# Side-chain replacements in a nanobody against a bacterial DUF2778 protein

The target is a bacterial DUF2778 domain-containing protein, or possibly one domain of it: MYRYHQSTGVFERDGVTLFTGYAGHGAGVNNPSLQQQHNVGPLPQGRYTMLQFVAKATKTGLGTIRLQPDPANQMFGRSAFCIHGDNSAHNRSASTGCIIIGRAPDRQAIWNDPDHDVEVVG

The starting nanobody is: DVQLVESGGGLVNPGGSLRLSCAASGRTIRYDDMGWFRQAPGKEREFVVAISPDGRTYDAVSLEGRFTISRDNAKNTVYLQINSLRPEDTAVYYCASITLWDGADYSDASDYDYWGQGTLVTVSS

Structure prediction before any mutation:
Amino acid sequence: MYRYHQSTGVFERDGVTLFTGYAGHGAGVNNPSLQQQHNVGPLPQGRYTMLQFVAKATKTGLGTIRLQPDPANQMFGRSAFCIHGDNSAHNRSASTGCIIIGRAPDRQAIWNDPDHDVEVVG
Amino acid sequence: DVQLVESGGGLVNPGGSLRLSCAASGRTIRYDDMGWFRQAPGKEREFVVAISPDGRTYDAVSLEGRFTISRDNAKNTVYLQINSLRPEDTAVYYCASITLWDGADYSDASDYDYWGQGTLVTVSS
């Protein structure tokens, strides 16, 4: 089970920290209280499944993992979240809610793991 | 070449029901969020309802749950069931898809990448 912590950006596997990234934009970066806010808050808390890997996505670049929310999640009308890379400036502004893990090989390794379950927590 | 083609529009009496279809070609919709919008004469296009790849739905609150979206991924098709039709539901209904995953809001038309040509629903007064 992968777990992403909204407040810290910690991305872990079975309790072991693998990466630190971010999700959200501006005041919403790593701010769980803004998870309902379109284009600002991180993706909402809940369970997700890694649905698809897109090797070269038009908008998000190399190595994009599409996330499918569990039916029980409260999504607040938000959708189409993924794990993708940072922008070329590496200035923590590439997300409007998606999880950013900066290195493409790291995202490939996440996808190659047969465990595609991700829980997003506060 | 991705195409979304709506069908099933027509003239209906108030209180009636109608089922619209949206057939997709050029890509599978299995991994796409799908939505319905409508545009009445002289008004801006408004969000009706959306459905996630796994079947989660999100409705416009102002439409009181009279609109139900469904999907049949095997047929690459999305449906809109409209119940308890009213004259104010007269509009062109558009099917649309979200295919570029960068975080989206279902009610924001600018987040939809492909659009159909629309099908007219007329509710007699």

The site combines target strand residues, including Leu51 and Arg66 to Pro69, with loops carrying His38, Lys59 and Met75 to Ala80. The binder's CDR1 and CDR2 meet the area around Leu51, Gln68 and Pro71, while CDR3 runs along Gly77 to Ala80. Numbering is sequential along each chain, with no antibody scheme applied.

All structures and changes in binding described here are computed predictions, not measurements.

## Trial 1: aspartate 111 to valine

What does this CDR3 replacement do to the starting design?

Result: It ranks worse. The binder's Asp111 hydrogen-bonds to target His38, which valine's side chain cannot do. The variant has no reliable docking, so blaming that bond is an inference. Asp111 stays.

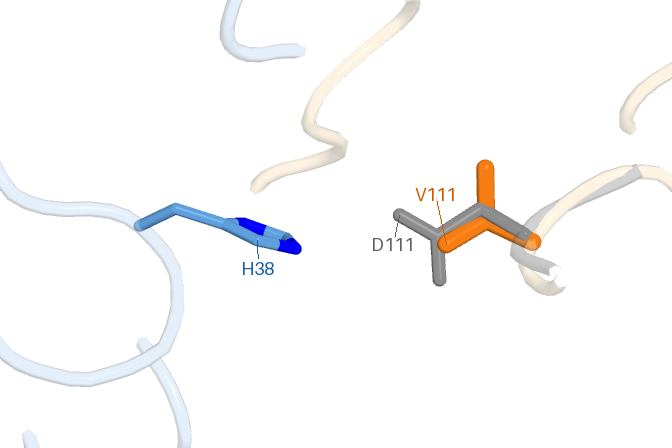
Aspartate 111 to valine beside target His38, overlaid on the earlier pose, with the old side chain gray, the new one orange and target residues blue. Each close-up shows one of several predicted models, with close polar atoms joined by dashes; the discussion ignores those that don't recur across predictions.

## Trial 2: leucine 100 to aspartate and aspartate 105 to histidine

How do these CDR3 replacements fare together?

Result: The modelled interaction gets much stronger, and both are carried forward. Binder Leu100 only grazes target Thr58, whereas Asp100 rests against Lys59. His105 keeps the aspartate's contact with target His38, reaches Gly77 and Arg78, and hydrogen-bonds to the Phe76 backbone.

Elsewhere, binder Asp33 gains a hydrogen bond to target Ser79, and Asp113 takes over from Asp102 in a salt bridge with Lys59. This trial alone cannot apportion the credit.

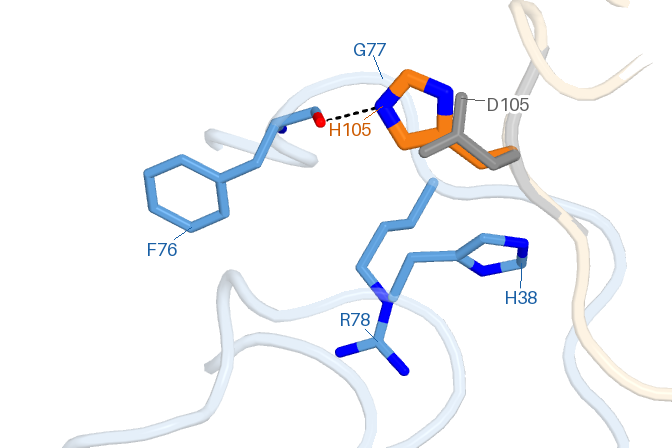
Aspartate 105 to histidine, with target His38, Phe76, Gly77 and Arg78.

## Trial 3: glycine 103 to leucine

What happens with a branched side chain here in CDR3?

Result: The replacement is predicted to impair binding severely, and Gly103 stays. The binder's glycine makes a backbone-to-backbone hydrogen bond with target Ala80, while the variant cannot be placed with confidence. So close an approach may leave no room for leucine.

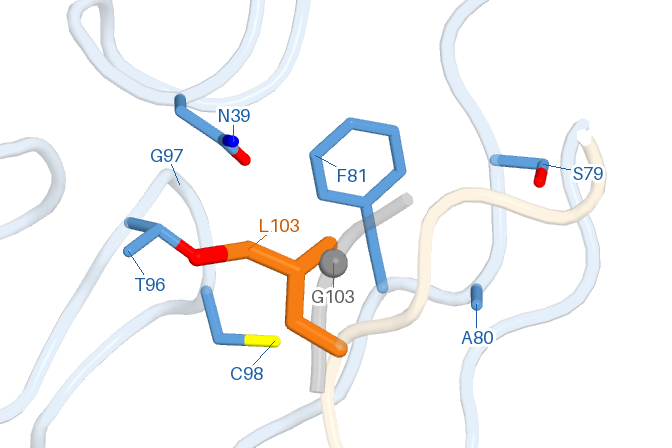
Glycine 103 to leucine, with target residues including Asn39, Ala80, Phe81 and Thr96.

## Trial 4: alanine 104 to proline

How does proline fare at the next CDR3 position?

Result: The predicted effect is strongly negative, leaving the running best unchanged. Binder Ala104 pairs its backbone with that of target Ser79. Proline lacks an amide hydrogen and restricts the backbone, either of which could upset this pairing, though no dependable pose shows how.

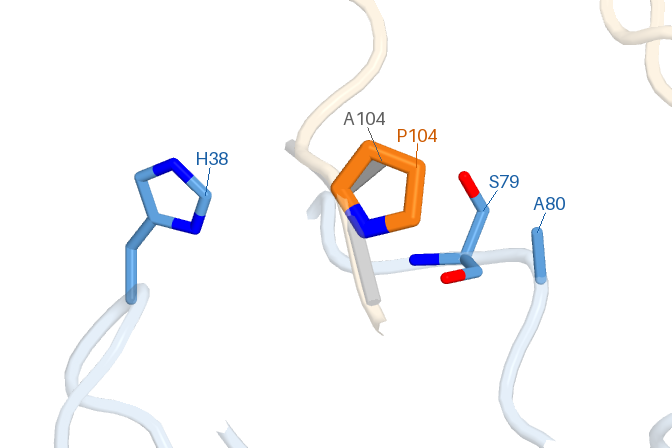
Alanine 104 to proline, with target His38, Ser79 and Ala80.

## Trial 5: glycine 103 to tyrosine

What does an aromatic ring do in CDR3's position 103?

Result: It ranks far worse and is dropped. Again the docking becomes uncertain. Together with leucine, this suggests that the binder's backbone bond to target Ala80 depends on glycine's small size or flexibility.

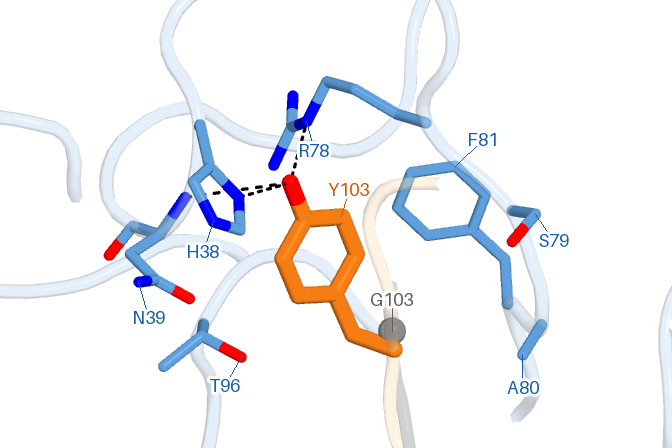
Glycine 103 to tyrosine, with target residues including His38, Asn39, Ser79 and Ala80.

## Trial 6: tyrosine 106 to leucine

What follows from trading this CDR3 ring for an aliphatic side chain?

Result: The replacement is predicted to improve binding, and Leu106 joins the running best. Both binder residues lie against target Gly77 and Ser79 and make a backbone hydrogen bond with Gly77. These unchanged contacts do not explain the gain.

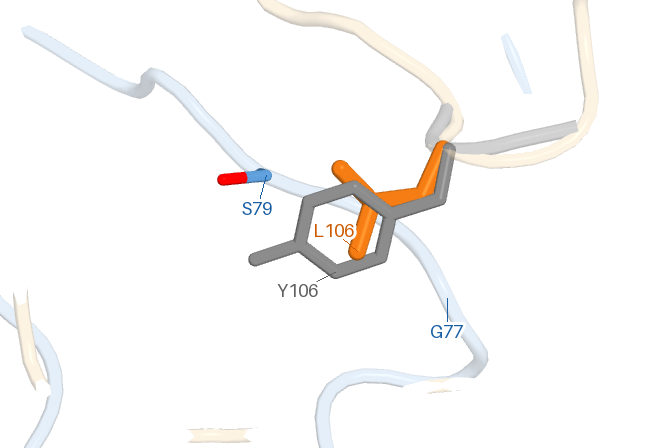
Tyrosine 106 to leucine, with target Gly77 and Ser79.

## Trial 7: tyrosine 58 to glycine and aspartate 108 to proline

What comes of changing CDR2 and CDR3 together?

Result: The modelled interaction gets much weaker, and neither replacement is kept. In the running best, Tyr58 covers target Gly77, and Asp108 touches and hydrogen-bonds to His38. Glycine removes the ring and proline the carboxylate. The variant's placement is unreliable, and either change could be responsible.

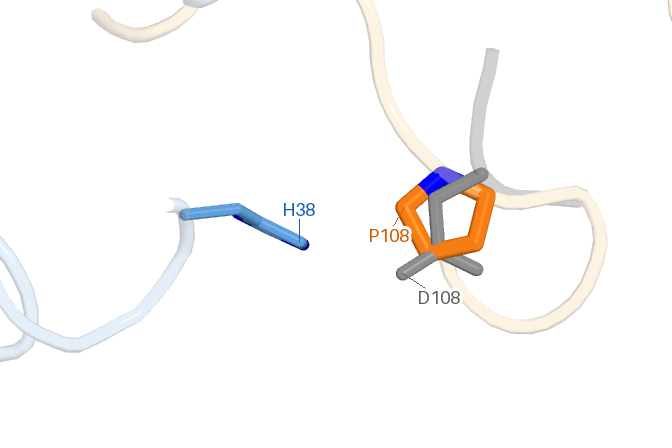
Aspartate 108 to proline beside target His38, overlaid on the earlier pose.

## Trial 8: aspartate 54 to leucine

How does a hydrophobic residue fare at this CDR2 position?

Result: It is predicted to be harmful, so Asp54 stays. Leucine keeps the contact with target Gln68 and adds Leu51. However, binder Arg56 loses its hydrogen bond to the Asp70 backbone, and binder Arg27 comes near the like-charged target Arg66. These shifts may outweigh the added nonpolar contact.

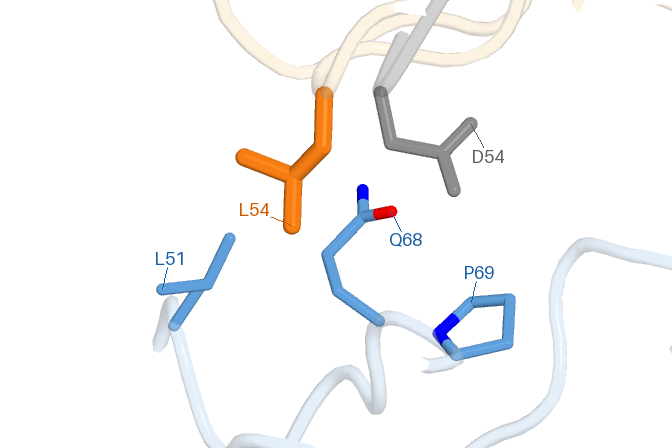
Aspartate 54 to leucine, with target Leu51, Gln68 and Pro69.

## Trial 9: aspartate 100 to leucine

What happens when this CDR3 position returns to its starting residue?

Result: The replacement is predicted to be harmless but no improvement, and Asp100 stays. Leucine only brushes target Lys59, and binder Asp113 loses its salt bridge to that lysine. Since this costs so little, His105 probably supplies most of the gain in trial 2.

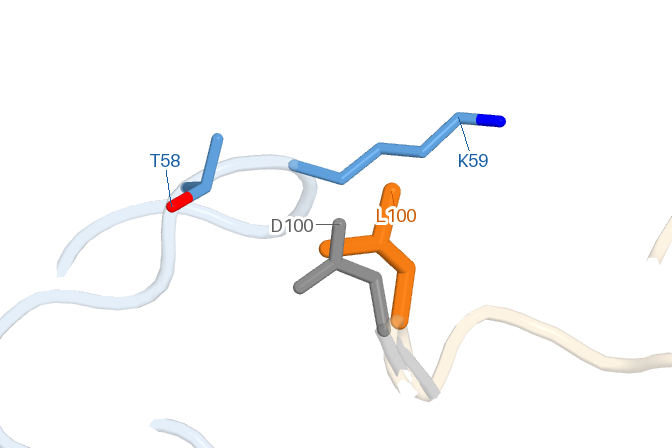
Aspartate 100 to leucine, with target Thr58 and Lys59.

## Trial 10: aspartate 33 to glutamine

What does a longer, uncharged side chain do in CDR1?

Result: The variant ranks about the same and is not adopted. Glutamine preserves the hydrogen bond to target Ser79 and adds contact with Ala80, while binder His105 loses touch with Arg78. The bond to Ser79 apparently needs no negative charge.

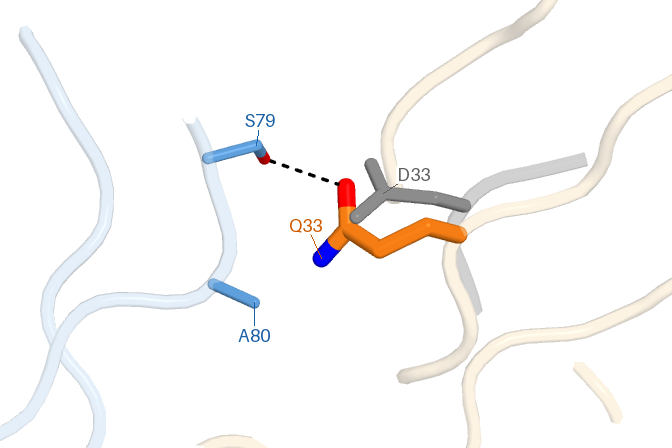
Aspartate 33 to glutamine, with target Ser79 and Ala80.

## Trial 11: aspartate 102 to tyrosine

How does a large ring fare here in CDR3?

Result: The predicted effect is neutral, and Asp102 stays. Tyrosine gives up the aspartate's contact with target Thr60 and hydrogen bond to His84, but bonds to Lys59. The binder's backbone bonds to Ala80 and Thr96 persist, which may explain the tolerance.

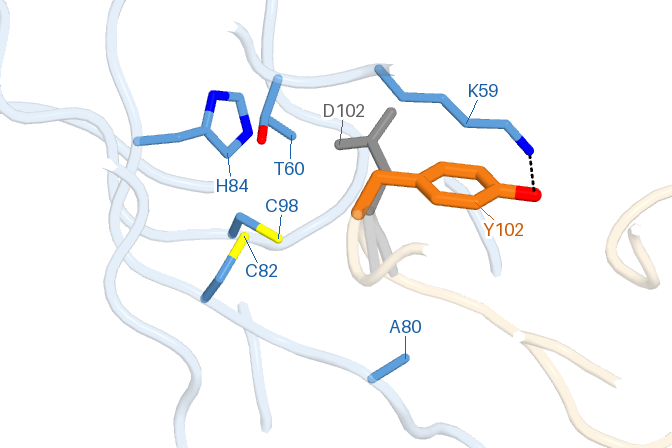
Aspartate 102 to tyrosine, with target residues including Lys59, Thr60, Ala80 and His84.

## Trial 12: leucine 106 to asparagine

What does a polar residue of similar size do at this CDR3 position?

Result: It is predicted to impair binding greatly, so Leu106 remains. Asparagine keeps the backbone bond with target Gly77 but no longer sits snugly against Gly77 and Ser79. Leucine and tyrosine both cover that patch, suggesting that it favors a substantial nonpolar surface.

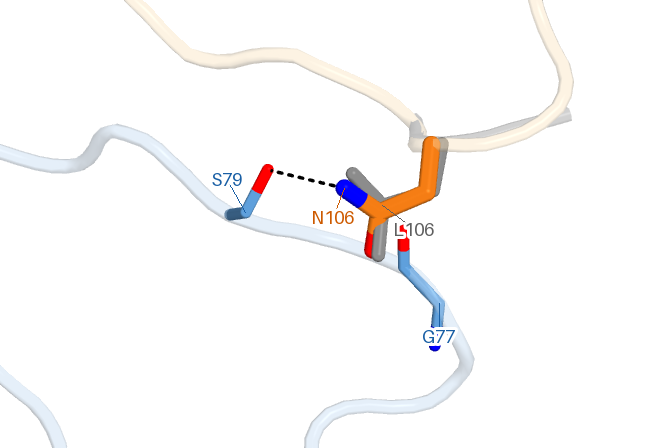
Leucine 106 to asparagine, with target Gly77 and Ser79.

## Trial 13: proline 53 to phenylalanine

What happens with an aromatic ring in this part of CDR2?

Result: The modelled interaction gets stronger, and Phe53 enters the running best. Proline has no lasting contact with the target, whereas phenylalanine lies against Leu51, Gln68 and Pro69. Binder Asp54 shifts from Gln68 to Pro69, which Arg56 now also touches. Covering this partly nonpolar strand surface probably outweighs losses elsewhere, such as binder Asp102's bond to His84.

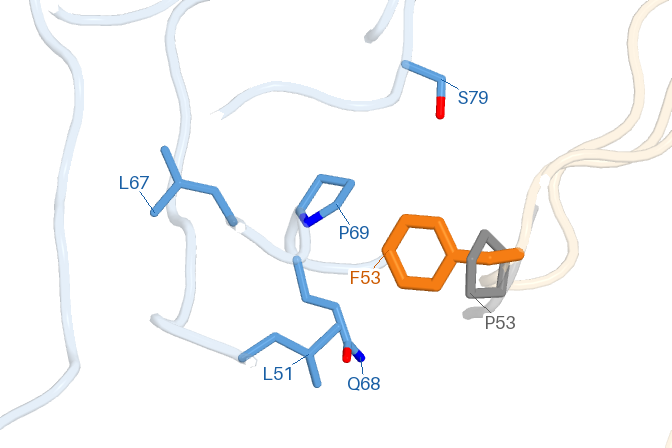
Proline 53 to phenylalanine, with target residues including Leu51, Gln68 and Pro69.

## Trial 14: phenylalanine 53 to leucine and aspartate 102 to glutamate

How does this pairing of CDR2 and CDR3 replacements fare?

Result: It ranks worse, and neither is kept. Binder Leu53 only skims target Leu51 and Gln68, and positions 53, 54 and 56 all lose contact with Pro69. Glu102 retains the backbone bonds and gains a salt bridge with Lys59. Losing the ring is a plausible cause, but the replacements are not tested separately.

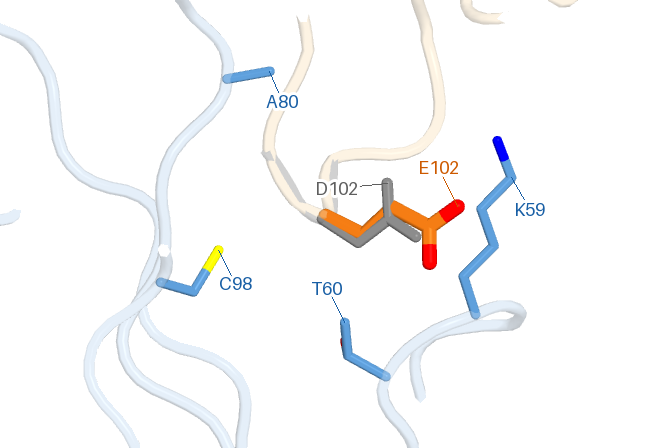
Aspartate 102 to glutamate, with target Lys59, Thr60, Ala80 and Cys98.

## Trial 15: aspartate 102 to threonine and leucine 106 to tyrosine

What is the combined effect of these CDR3 replacements?

Result: The predicted effect is negative, and the running best stands. Binder Thr102 keeps the aspartate's contacts, and Tyr106 touches target Gly77 as well as Ser79, yet CDR2 loses its contacts with Pro69. The outcome agrees with the preference for leucine in trial 6, though threonine may contribute.

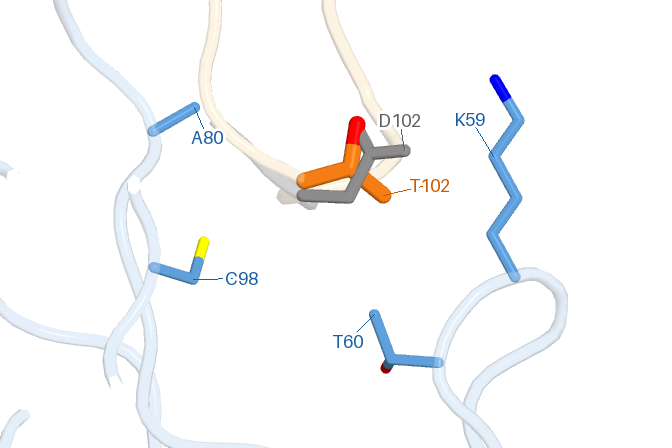
Aspartate 102 to threonine, with target Lys59, Thr60, Ala80 and Cys98.

## Trial 16: histidine 105 to asparagine

What does a smaller polar side chain do here in CDR3?

Result: The replacement is predicted to be harmful, so His105 stays. Like the starting aspartate, asparagine contacts only target His38, giving up Gly77, Arg78 and the hydrogen bond to the Phe76 backbone. Histidine's longer reach seems to let it bridge these target loops.

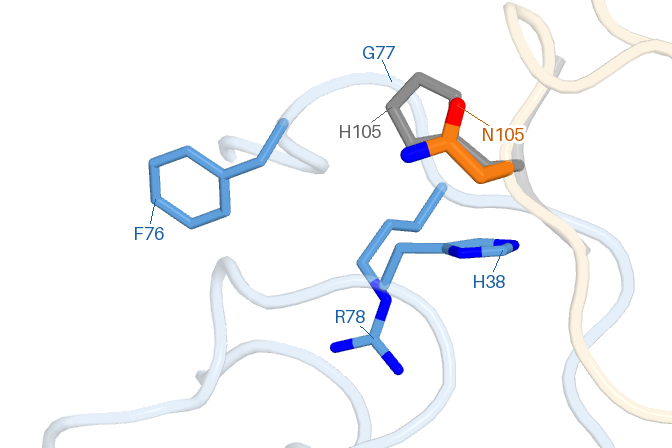
Histidine 105 to asparagine, with target His38, Phe76, Gly77 and Arg78.

## Trial 17: aspartate 54 to serine and arginine 56 to glycine

What follows from shortening these CDR2 side chains?

Result: The modelled interaction gets weaker, and both are discarded. Binder Asp54 rests on target Pro69, which serine hardly reaches. Arg56 lies along Pro69, Pro71 and Met75 and hydrogen-bonds to the backbones of Asp70 and Asn73, while glycine keeps none of this. The arginine looks the greater loss, but its effect is not isolated.

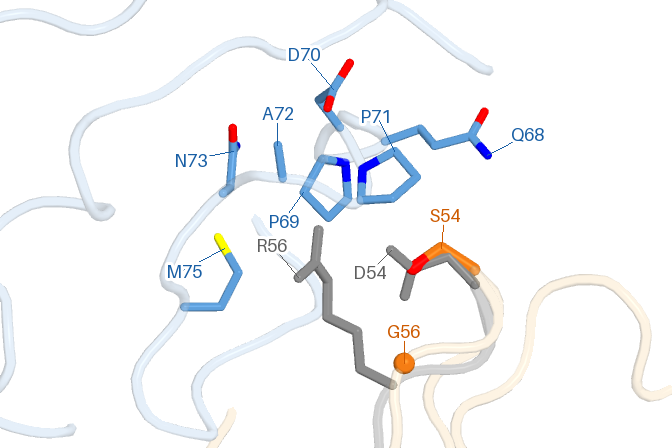
Arginine 56 to glycine and aspartate 54 to serine, with target Gln68 to Asn73 and Met75.

## The overall best design

The design from trial 13 ranks far better than the start, and its interface is predicted with confidence. It carries proline 53 to phenylalanine, leucine 100 to aspartate, aspartate 105 to histidine and tyrosine 106 to leucine.

Its sequence is: DVQLVESGGGLVNPGGSLRLSCAASGRTIRYDDMGWFRQAPGKEREFVVAISFDGRTYDAVSLEGRFTISRDNAKNTVYLQINSLRPEDTAVYYCASITDWDGAHLSDASDYDYWGQGTLVTVSS

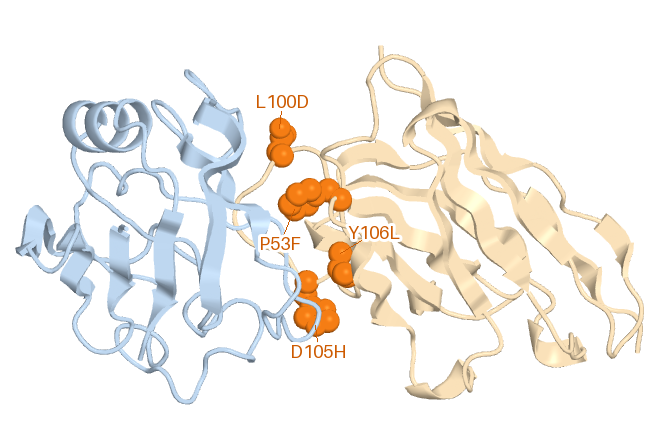
The whole final complex, with the target pale blue, the binder pale orange and side chains that differ from the start as orange spheres.

## What this target wants from a binder

The predictions favor a CDR3 whose backbone, at positions 102 to 104 and 106, pairs with the target's Gly77 to Ala80 loop. Within it they favor glycine at 103, alanine over proline at 104, histidine at 105 to bridge target His38 and Phe76 to Arg78, and leucine at 106 against Ser79.

In CDR2, they favor phenylalanine at 53 over target Leu51, Gln68 and Pro69. They also support keeping Asp111 as a hydrogen-bond partner for target His38. Binder Arg56, Tyr58 and Asp108 appear worth retaining, although each is changed only as part of a pair. Positions 33, 100 and 102 look more tolerant, and salt bridges to target Lys59 do not track the ranking.

The predictions argue against bulk at 103, proline at 104, short polar side chains at 105 or 106, and hydrophobic replacements for Asp54 or Asp111.